The target is the protein archease.

Target sequence: MEYELLEHEADIGIRGYGDTIEEAFENGAKAMFSIMVDLKKVNSQKNVKIKCEAPDIEALFVEWLNELLTKKDIEEMSFSRFKVKIHKNDIYTLEGTGSGEKFDQKKHKAKIEVKAATYSGLKIGKKDEKIFIQCIVDV

Starting minibinder: LAELVLNFFREFLRNEGDPRRADSDALRGLFIFRYLRDHGLLSRRERREVQRQIEEVRDIFERINRGRRDERDRRDREAIFRFFDELL

Folding the sequences together gives this model.
């Protein structure tokens, strides 16, 4: 299981699973964008680079997701594939990509807009020998 | 691009009575502004306009969050305050 959506009152919880923390980040992004569009309808025609940093892994996840939302708005795109590399020096740094195409409301079957990824419900752990990371997104 | 930031701050002002929605609007606006600032994507006039709005948003954010005891949203509030300090 790559990801799942978690129920949380009026907002939506997202969780990404992976064999690595990078995969969990990638699949967390898939979960978030699946709220907004039908991922299967978004072709991987263009890559958009993401760079961010944070003092810990959990904060880095929130930075990652919000930078993706920023780039989708600026580039007027939607994304369906993600790649993440994380390096630890003094702090955690992330270099990644979002892959997709120019947003098309009809083709992509637009659903609900995500306003922000939040620090609520932010958690890293293990389930069924997979790493997961989760948070709540505000819609 | 400046208009994108200002729209989130206008939504923040409209949702002043709903702190969770207001927190999200402020957070999104601050993320976008930081990106635009760091990449030189705002004119001098646009930057002045956005900074003026950020100062107003900060004042209101401080007022609506004074005395809040909700631990659930504490980390979001702290992050937003840190953003204001970083960007102003």
């Amino acid at each position: 299981m790559e990801y799942e959506l978690l129920e949380h009152e009026a907002d939506i919880g997202i969780r990404g699973y992976g064999d690595t923390i990078e995969e969990a980040f990638e699949n967390g992004a898939k979960a978030m964008f699946s709220i907004m569009v039908d991922l299967k309808k978004v072709n991987s025609q263009k890559n958009v680079k993401i760079k961010c940093e944070a003092p810990d892994i959990e904060a880095l996840f929130v930075e990652w997701l919000n930078e993706l939302l920023t780039k989708k708005d600026i580039e007027e795109m939607s994304f369906s594939r993600f790649k993440v590399k994380i390096h630890k020096n003094d702090i955690y740094t992330l270099e990644g990509t979002g892959s997709g195409e120019k947003f098309d409301q009809k083709k992509h079957k637009a659903k609900i807009e995500v306003k922000a990824a939040t620090y609520s419900g932010l958690k890293i752990g293990k389930k069924d020998e997979k790493i997961f990371i989760q948070c709540i997104v505000d819609v | 691009l400046a208009e994108l930031v200002l729209n989130f701050f206008r939504e923040f002002l409209r949702n002043e009575g709903d702190p969770r929605r207001a927190d999200s609007d402020a957070l999104r606006g601050l993320f976008i502004f930081r990106y635009l600032r760091d990449h030189g994507l705002l004119s001098r006039r646009e930057r002045r306009e956005v900074q003026r709005q950020i100062e107003e948003v900060r004042d209101i954010f401080e007022r609506i969050n004074r005395g809040r005891r909700d631990e659930r949203d504490r980390r979001d509030r702290e992050a937003i305050f840190r953003f204001f300090d970083e960007l102003l």

All structures and binding outcomes here are computational predictions, and none has been measured.

## Candidate 1: Position 24

What does Ser24Arg do in the binder's helix 2?

Prediction: It is expected to hurt. Ser24 hydrogen-bonds to the target's Asp138, and with arginine there the binder cannot be placed reliably. The charge suits an aspartate, so size may be the problem.

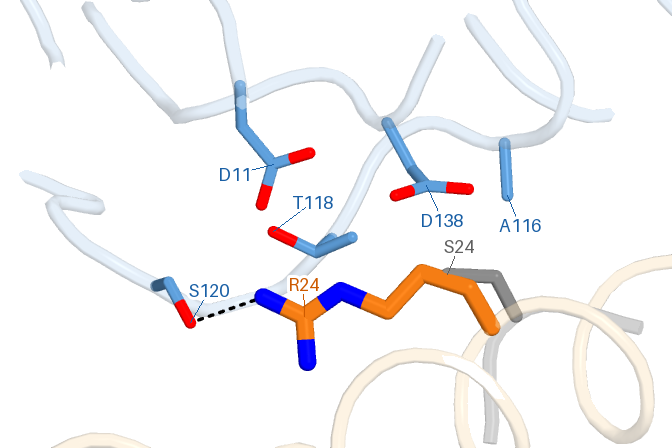
Ser24Arg near target Asp11, Thr118 and Asp138, with the old side chain gray, the new one orange and target residues blue. The close-ups each come from a single predicted structure, whose polar contacts are dashed; the text counts only contacts that most of the models share.

## Candidate 2: Along helix 2

How does Asp25Val/Arg28Val/Phe31Arg fare?

Prediction: A loss is expected, and the binding mode becomes uncertain. In the parent, Asp25 pairs with target Lys115, and Phe31 rests against target Glu63 and Asn66. Arg28 forms a salt bridge with target Asp73 and hydrogen-bonds to the backbone of Leu69 and Lys115. Valines cannot supply those polar links, though no single mutation can be blamed.

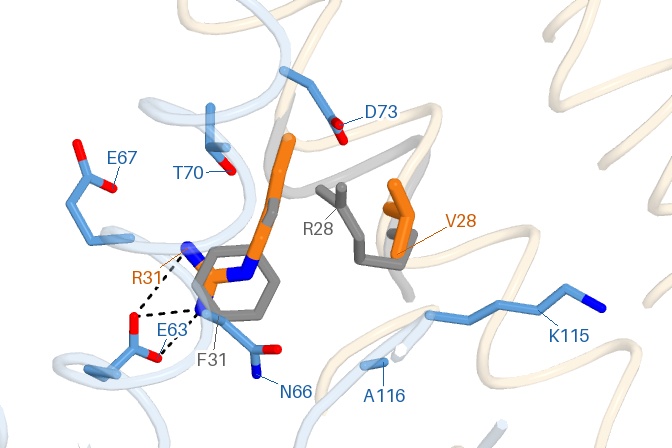
Arg28Val/Phe31Arg near target Glu63, Asn66, Asp73 and Lys115.

## Candidate 3: Helices 1 and 2

What follows from Phe8Tyr/Arg20Val/Leu36Ile?

Prediction: A large predicted loss, with no dependable complex. Phe8 and Leu36 only graze target Asp73 and Ile74, while Arg20 forms a salt bridge with target Asp11. Removing that charge may contribute, but its effect is not isolated.

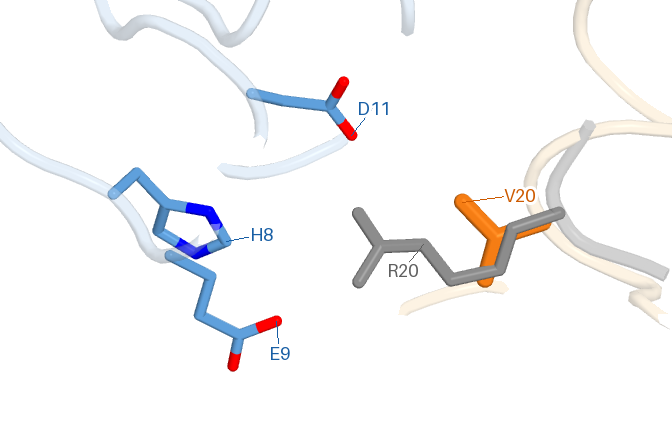
Arg20Val near target His8, Glu9 and Asp11.

## Candidate 4: Position 28

Arg28Lys keeps the positive charge in helix 2. What happens?

Prediction: It is expected to hurt badly, leaving the binder's placement unresolved. Charge alone seems insufficient. Arginine's broad guanidinium group can probably reach target Asp73 and the nearby backbone together in a way that lysine's amine cannot.

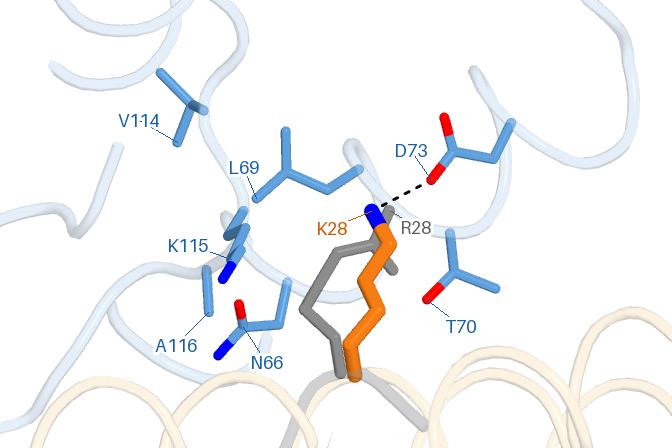
Arg28Lys near target Leu69, Asp73 and Lys115.

## Candidate 5: Positions 27, 34 and 35

How does helix 2 take Leu27Arg/Arg34Pro/Tyr35Leu?

Prediction: The predicted loss is large, and no clear docking emerges. Leu27 only brushes the target, but Arg34 pairs with target Glu63 and Glu67, and Tyr35 hydrogen-bonds to target Lys71. The replacements cannot keep those links, and proline may also distort the helix.

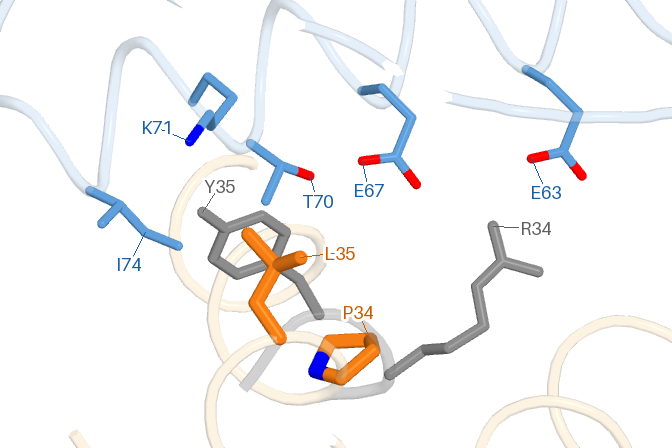
Arg34Pro/Tyr35Leu laid onto the parent's pose, near target Glu63, Glu67 and Lys71.

## Candidate 6: Helices 2 and 4

What about Phe31Thr/Arg72Ser/Asp76Tyr?

Prediction: Little change is expected. Thr31 still touches target Asn66, Ser72 stays peripheral, and Tyr76 lies against target Thr118 and Tyr119 without Asp76's backbone hydrogen bond. The binder also loses its salt bridge to target Asp11 and hydrogen bond to Lys71, perhaps offset by new packing against target Lys115 and Pro55.

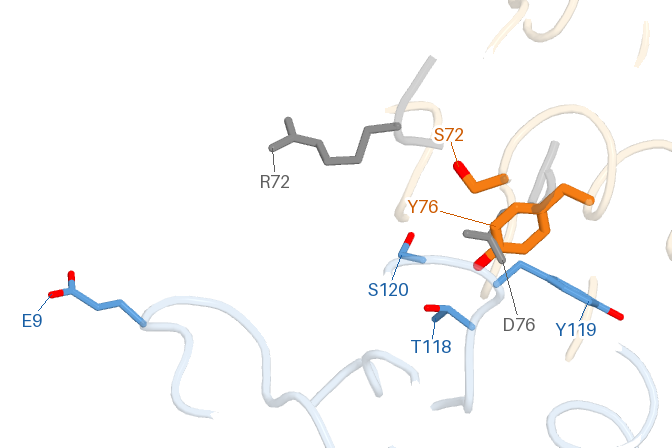
Arg72Ser/Asp76Tyr near target Thr118, Tyr119 and Ser120.

## Candidate 7: Positions 25, 35 and 85

Does Asp25Tyr/Tyr35His/Asp85Arg shift the balance?

Prediction: Modelled binding stays about level. Tyr25 trades a salt bridge with target Lys115 for packing, and His35 hydrogen-bonds to target Glu67 instead of Lys71. Position 85, in helix 4, makes no lasting contact either way.

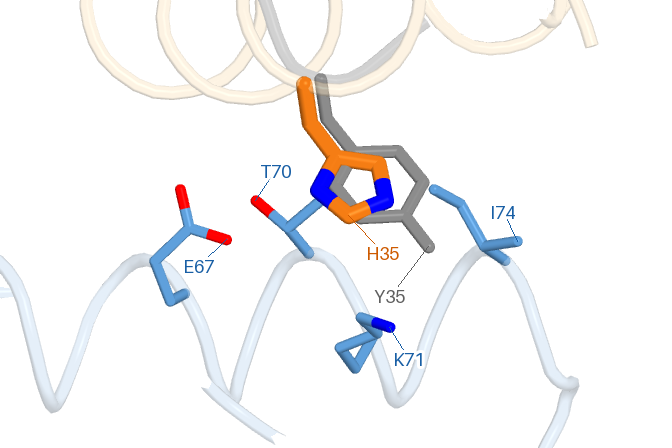
Tyr35His near target Glu67, Thr70, Lys71 and Ile74.

## Candidate 8: The N-terminus

What does Leu1Phe do at the start of the binder?

Prediction: No appreciable change is expected. Both hydrophobic side chains lean on target Ile74. The starting design remains the parent.

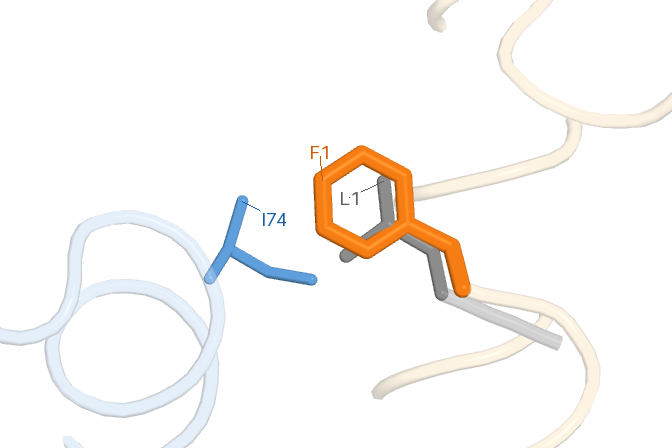
Leu1Phe beside target Ile74.

## Candidate 9: Positions 21, 35 and 39

How does Arg21His/Tyr35Ser/His39Asn, all in helix 2, compare?

Prediction: It is expected to help, and becomes the parent. Arg21 sits near the similarly charged target Lys115, whereas His21 hydrogen-bonds to target Asp138. Ser35 keeps a hydrogen bond to target Lys71, which Asn39 just reaches. Binder Leu4 and Ile32 gain packing with target Ile74, and binder Phe31 with target Glu67. Relief of repulsion is a plausible cause, though the credit belongs to the set.

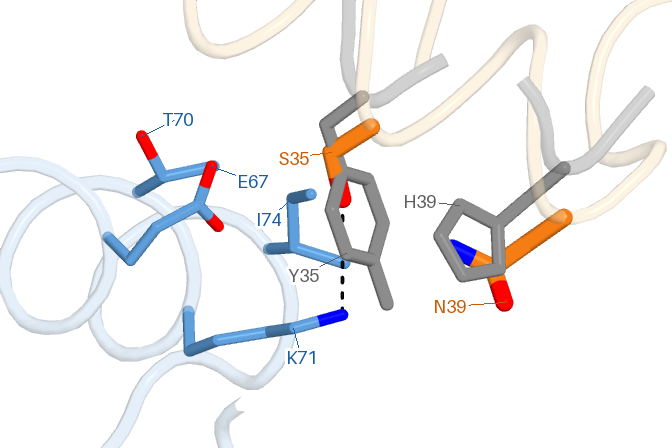
Tyr35Ser/His39Asn near target Glu67, Lys71 and Ile74.

## Candidate 10: Positions 28, 32 and 72

What does Arg28Thr/Ile32Leu/Arg72Ala do to this parent?

Prediction: A large loss is predicted, without a trustworthy complex. Threonine is probably too short to reproduce Arg28's network. Ile32's fit against target Thr70 and Ile74 may also suffer, and alanine cannot keep the salt bridge that Arg72 makes with target Asp11 in this parent.

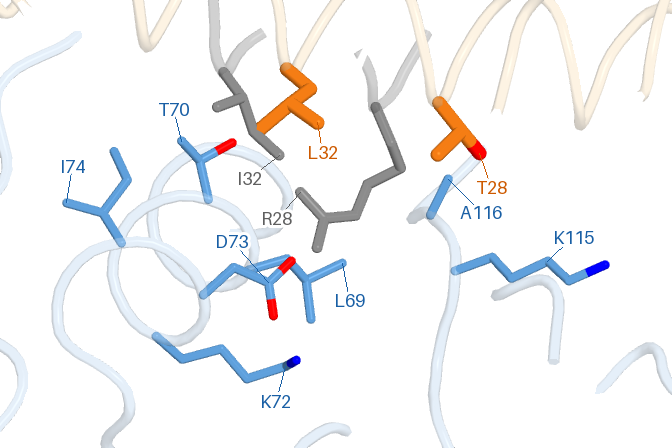
Arg28Thr/Ile32Leu near target Thr70, Asp73, Ile74 and Lys115.

## Candidate 11: Positions 4, 36 and 75

Leu4Lys/Leu36Arg/Arg75Glu alters charges on helices 1, 2 and 4. With what result?

Prediction: It is expected to hurt greatly, and docking becomes uncertain. Both leucines cover target Ile74, a nonpolar side chain that charged groups probably suit poorly. Arg75's contact with target Tyr119 is also at stake.

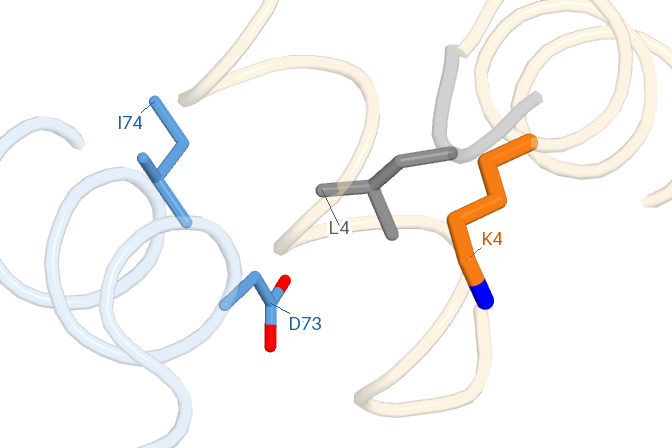
Leu4Lys laid onto the parent's pose, near target Asp73 and Ile74.

## Candidate 12: Position 24 again

How does an uncharged replacement, Ser24Gln, fare?

Prediction: A large predicted loss, with no settled placement. Glutamine can form hydrogen bonds but, like arginine, is much longer than serine. Together the two results suggest little room beside target Asp138.

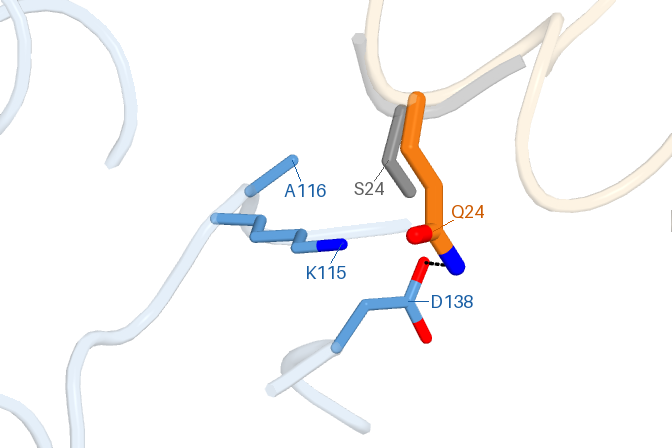
Ser24Gln near target Lys115, Ala116 and Asp138.

## Candidate 13: Position 25

What does Asp25Tyr do on its own?

Prediction: A large gain is predicted, and the mutation is carried forward. Tyrosine lies against target Lys115 in place of the salt bridge, while binder Arg72 loses its pairing with target Asp11. A ring may suit lysine's long hydrocarbon stem better than an exposed charge pair does. Candidate 7 includes the same mutation without a gain, so the benefit apparently depends on the rest of the binder.

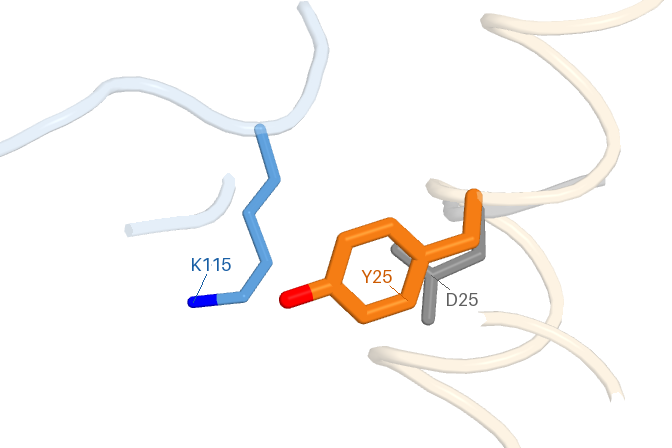
Asp25Tyr beside target Lys115.

## Candidate 14: Positions 41, 56 and 87

Leu41Arg/Glu56Arg/Leu87Phe changes residues with no stable target contact. Does it matter?

Prediction: It is expected to help, giving a new parent. Arg41, in a loop, forms a salt bridge with target Glu75, while one between binder Arg72 and target Glu9 disappears. Arg56 in helix 3 and Phe87 in helix 4 stay out of steady contact. Arg41 is the likeliest contributor, but it is not tested alone.

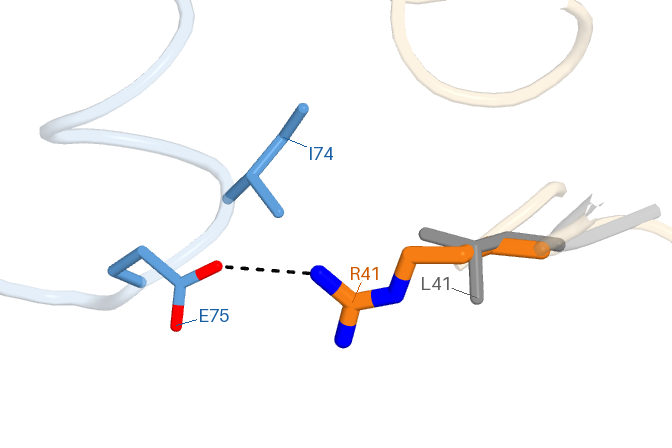
Leu41Arg near target Ile74 and Glu75.

## Candidate 15: Position 28 again

What happens with Arg28Gln?

Prediction: The expected loss is large, and the binder has no reliable position. Glutamine can donate hydrogen bonds, but it lacks the charge to pair with target Asp73 and may not reach the backbone of target Lys115.

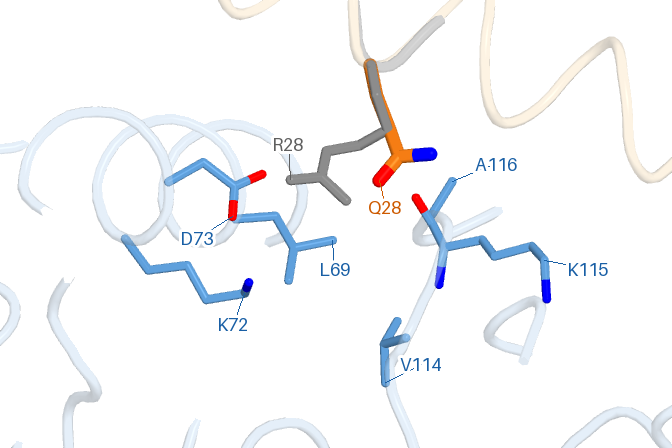
Arg28Gln laid onto the parent's pose, near target Leu69, Asp73 and Lys115.

## Candidate 16: Positions 32, 72 and 76

Where does Ile32Ser/Arg72Thr/Asp76Val lead?

Prediction: To a predicted loss. Ser32 gives up most of isoleucine's contact with target Thr70 and Ile74. Val76 still meets target Tyr119, but loses the backbone hydrogen bond there and the packing with Thr118. New contacts, including Thr72 against target Tyr119 and Ser120, apparently do not compensate.

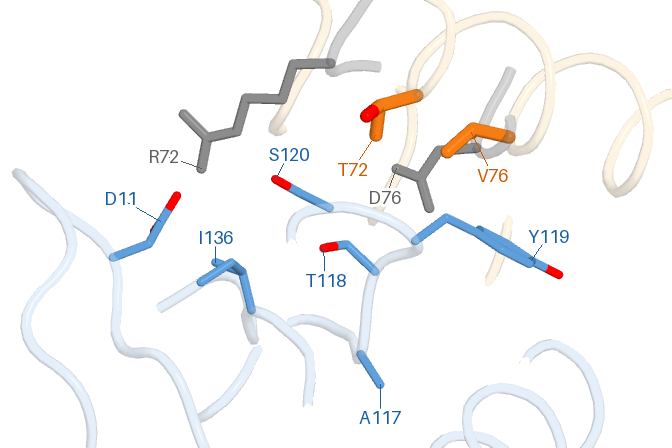
Arg72Thr/Asp76Val near target Thr118, Tyr119 and Ser120.

## Candidate 17: Positions 4, 31 and 36

How does Leu4Lys/Phe31Trp/Leu36Lys perform?

Prediction: It is expected to hurt severely, with no convincing complex. As in candidate 11, charges replace the leucines around target Ile74. Tryptophan may also crowd target Glu63, Asn66 and Glu67, but the effects cannot be separated.

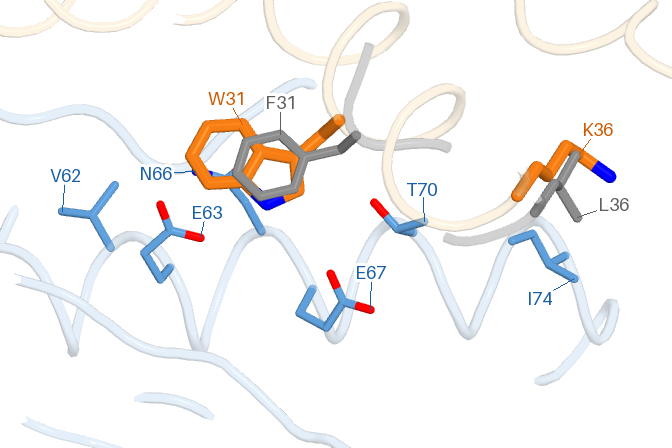
Phe31Trp/Leu36Lys near target Glu63, Asn66, Glu67 and Ile74.

## Candidate 18: Positions 25, 35 and 72

What is the effect of Tyr25Gln/Ser35Ile/Arg72Val?

Prediction: A large predicted loss, with the binding mode in doubt. The ring against target Lys115 and the hydroxyl that bonds to target Lys71 both go. Arg72 only skims target Ser120, so it probably matters less.

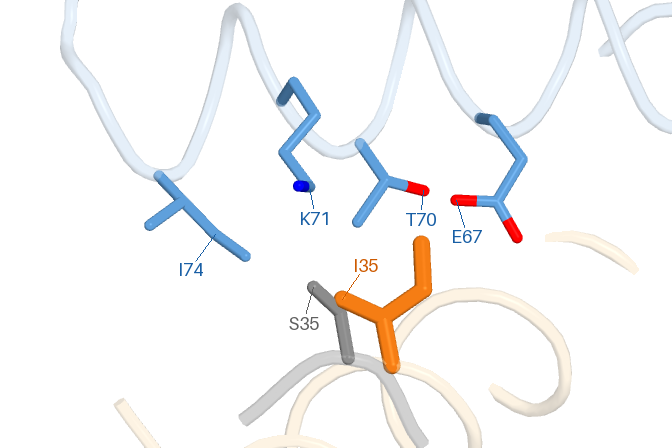
Ser35Ile near target Glu67, Thr70, Lys71 and Ile74.

## Candidate 19: Position 25 again

Tyr25Phe removes only a hydroxyl. What changes?

Prediction: Binding is expected to stay about the same, and the parent keeps tyrosine. Phenylalanine also rests on target Lys115, suggesting that the ring supplies the useful contact.

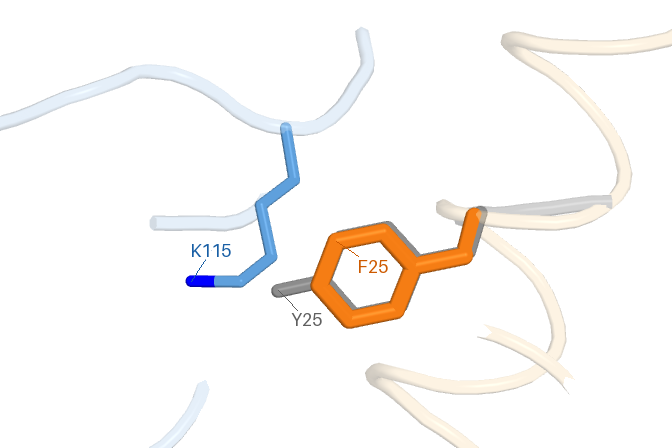
Tyr25Phe beside target Lys115.

## What archease wants from a binder

The best design is candidate 14, a large predicted gain over the start, with a confidently modelled interface. It carries Arg21His/Asp25Tyr/Tyr35Ser/His39Asn/Leu41Arg/Glu56Arg/Leu87Phe.

Final sequence: LAELVLNFFREFLRNEGDPRHADSYALRGLFIFRSLRDNGRLSRRERREVQRQIERVRDIFERINRGRRDERDRRDREAIFRFFDEFL

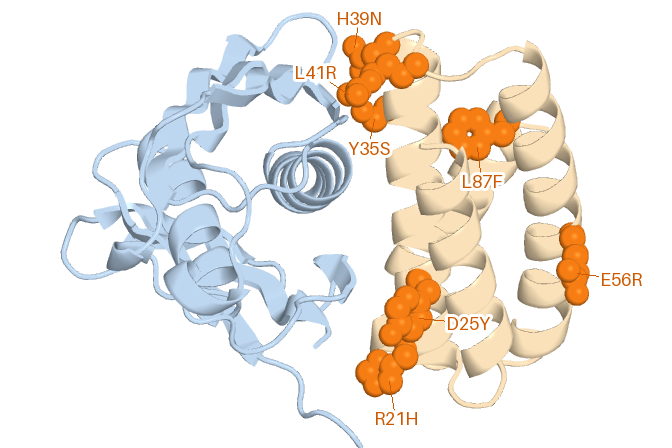
The final complex, with the target pale blue, the binder pale orange and side chains that differ from the start as orange spheres.

The predictions favor an interface built on the binder's helix 2. Single mutations give the clearest evidence: arginine at 28 for target Asp73 and the Lys115 backbone, a small serine at 24 for target Asp138, and an aromatic ring at 25 against target Lys115.

Combined mutations suggest, less firmly, hydrophobic residues at binder positions 4, 32 and 36 around target Ile74, and arginines at 34 and 41 for target Glu63, Glu67 and Glu75. They also support hydrogen-bonding residues at 21, 35 and 76, facing target Asp138, Lys71 and the Tyr119 backbone respectively.

The predictions disfavor long side chains at 24 and every tested replacement of Arg28, even lysine. Charges at 4 and 36 and proline within helix 2 are probably best avoided too.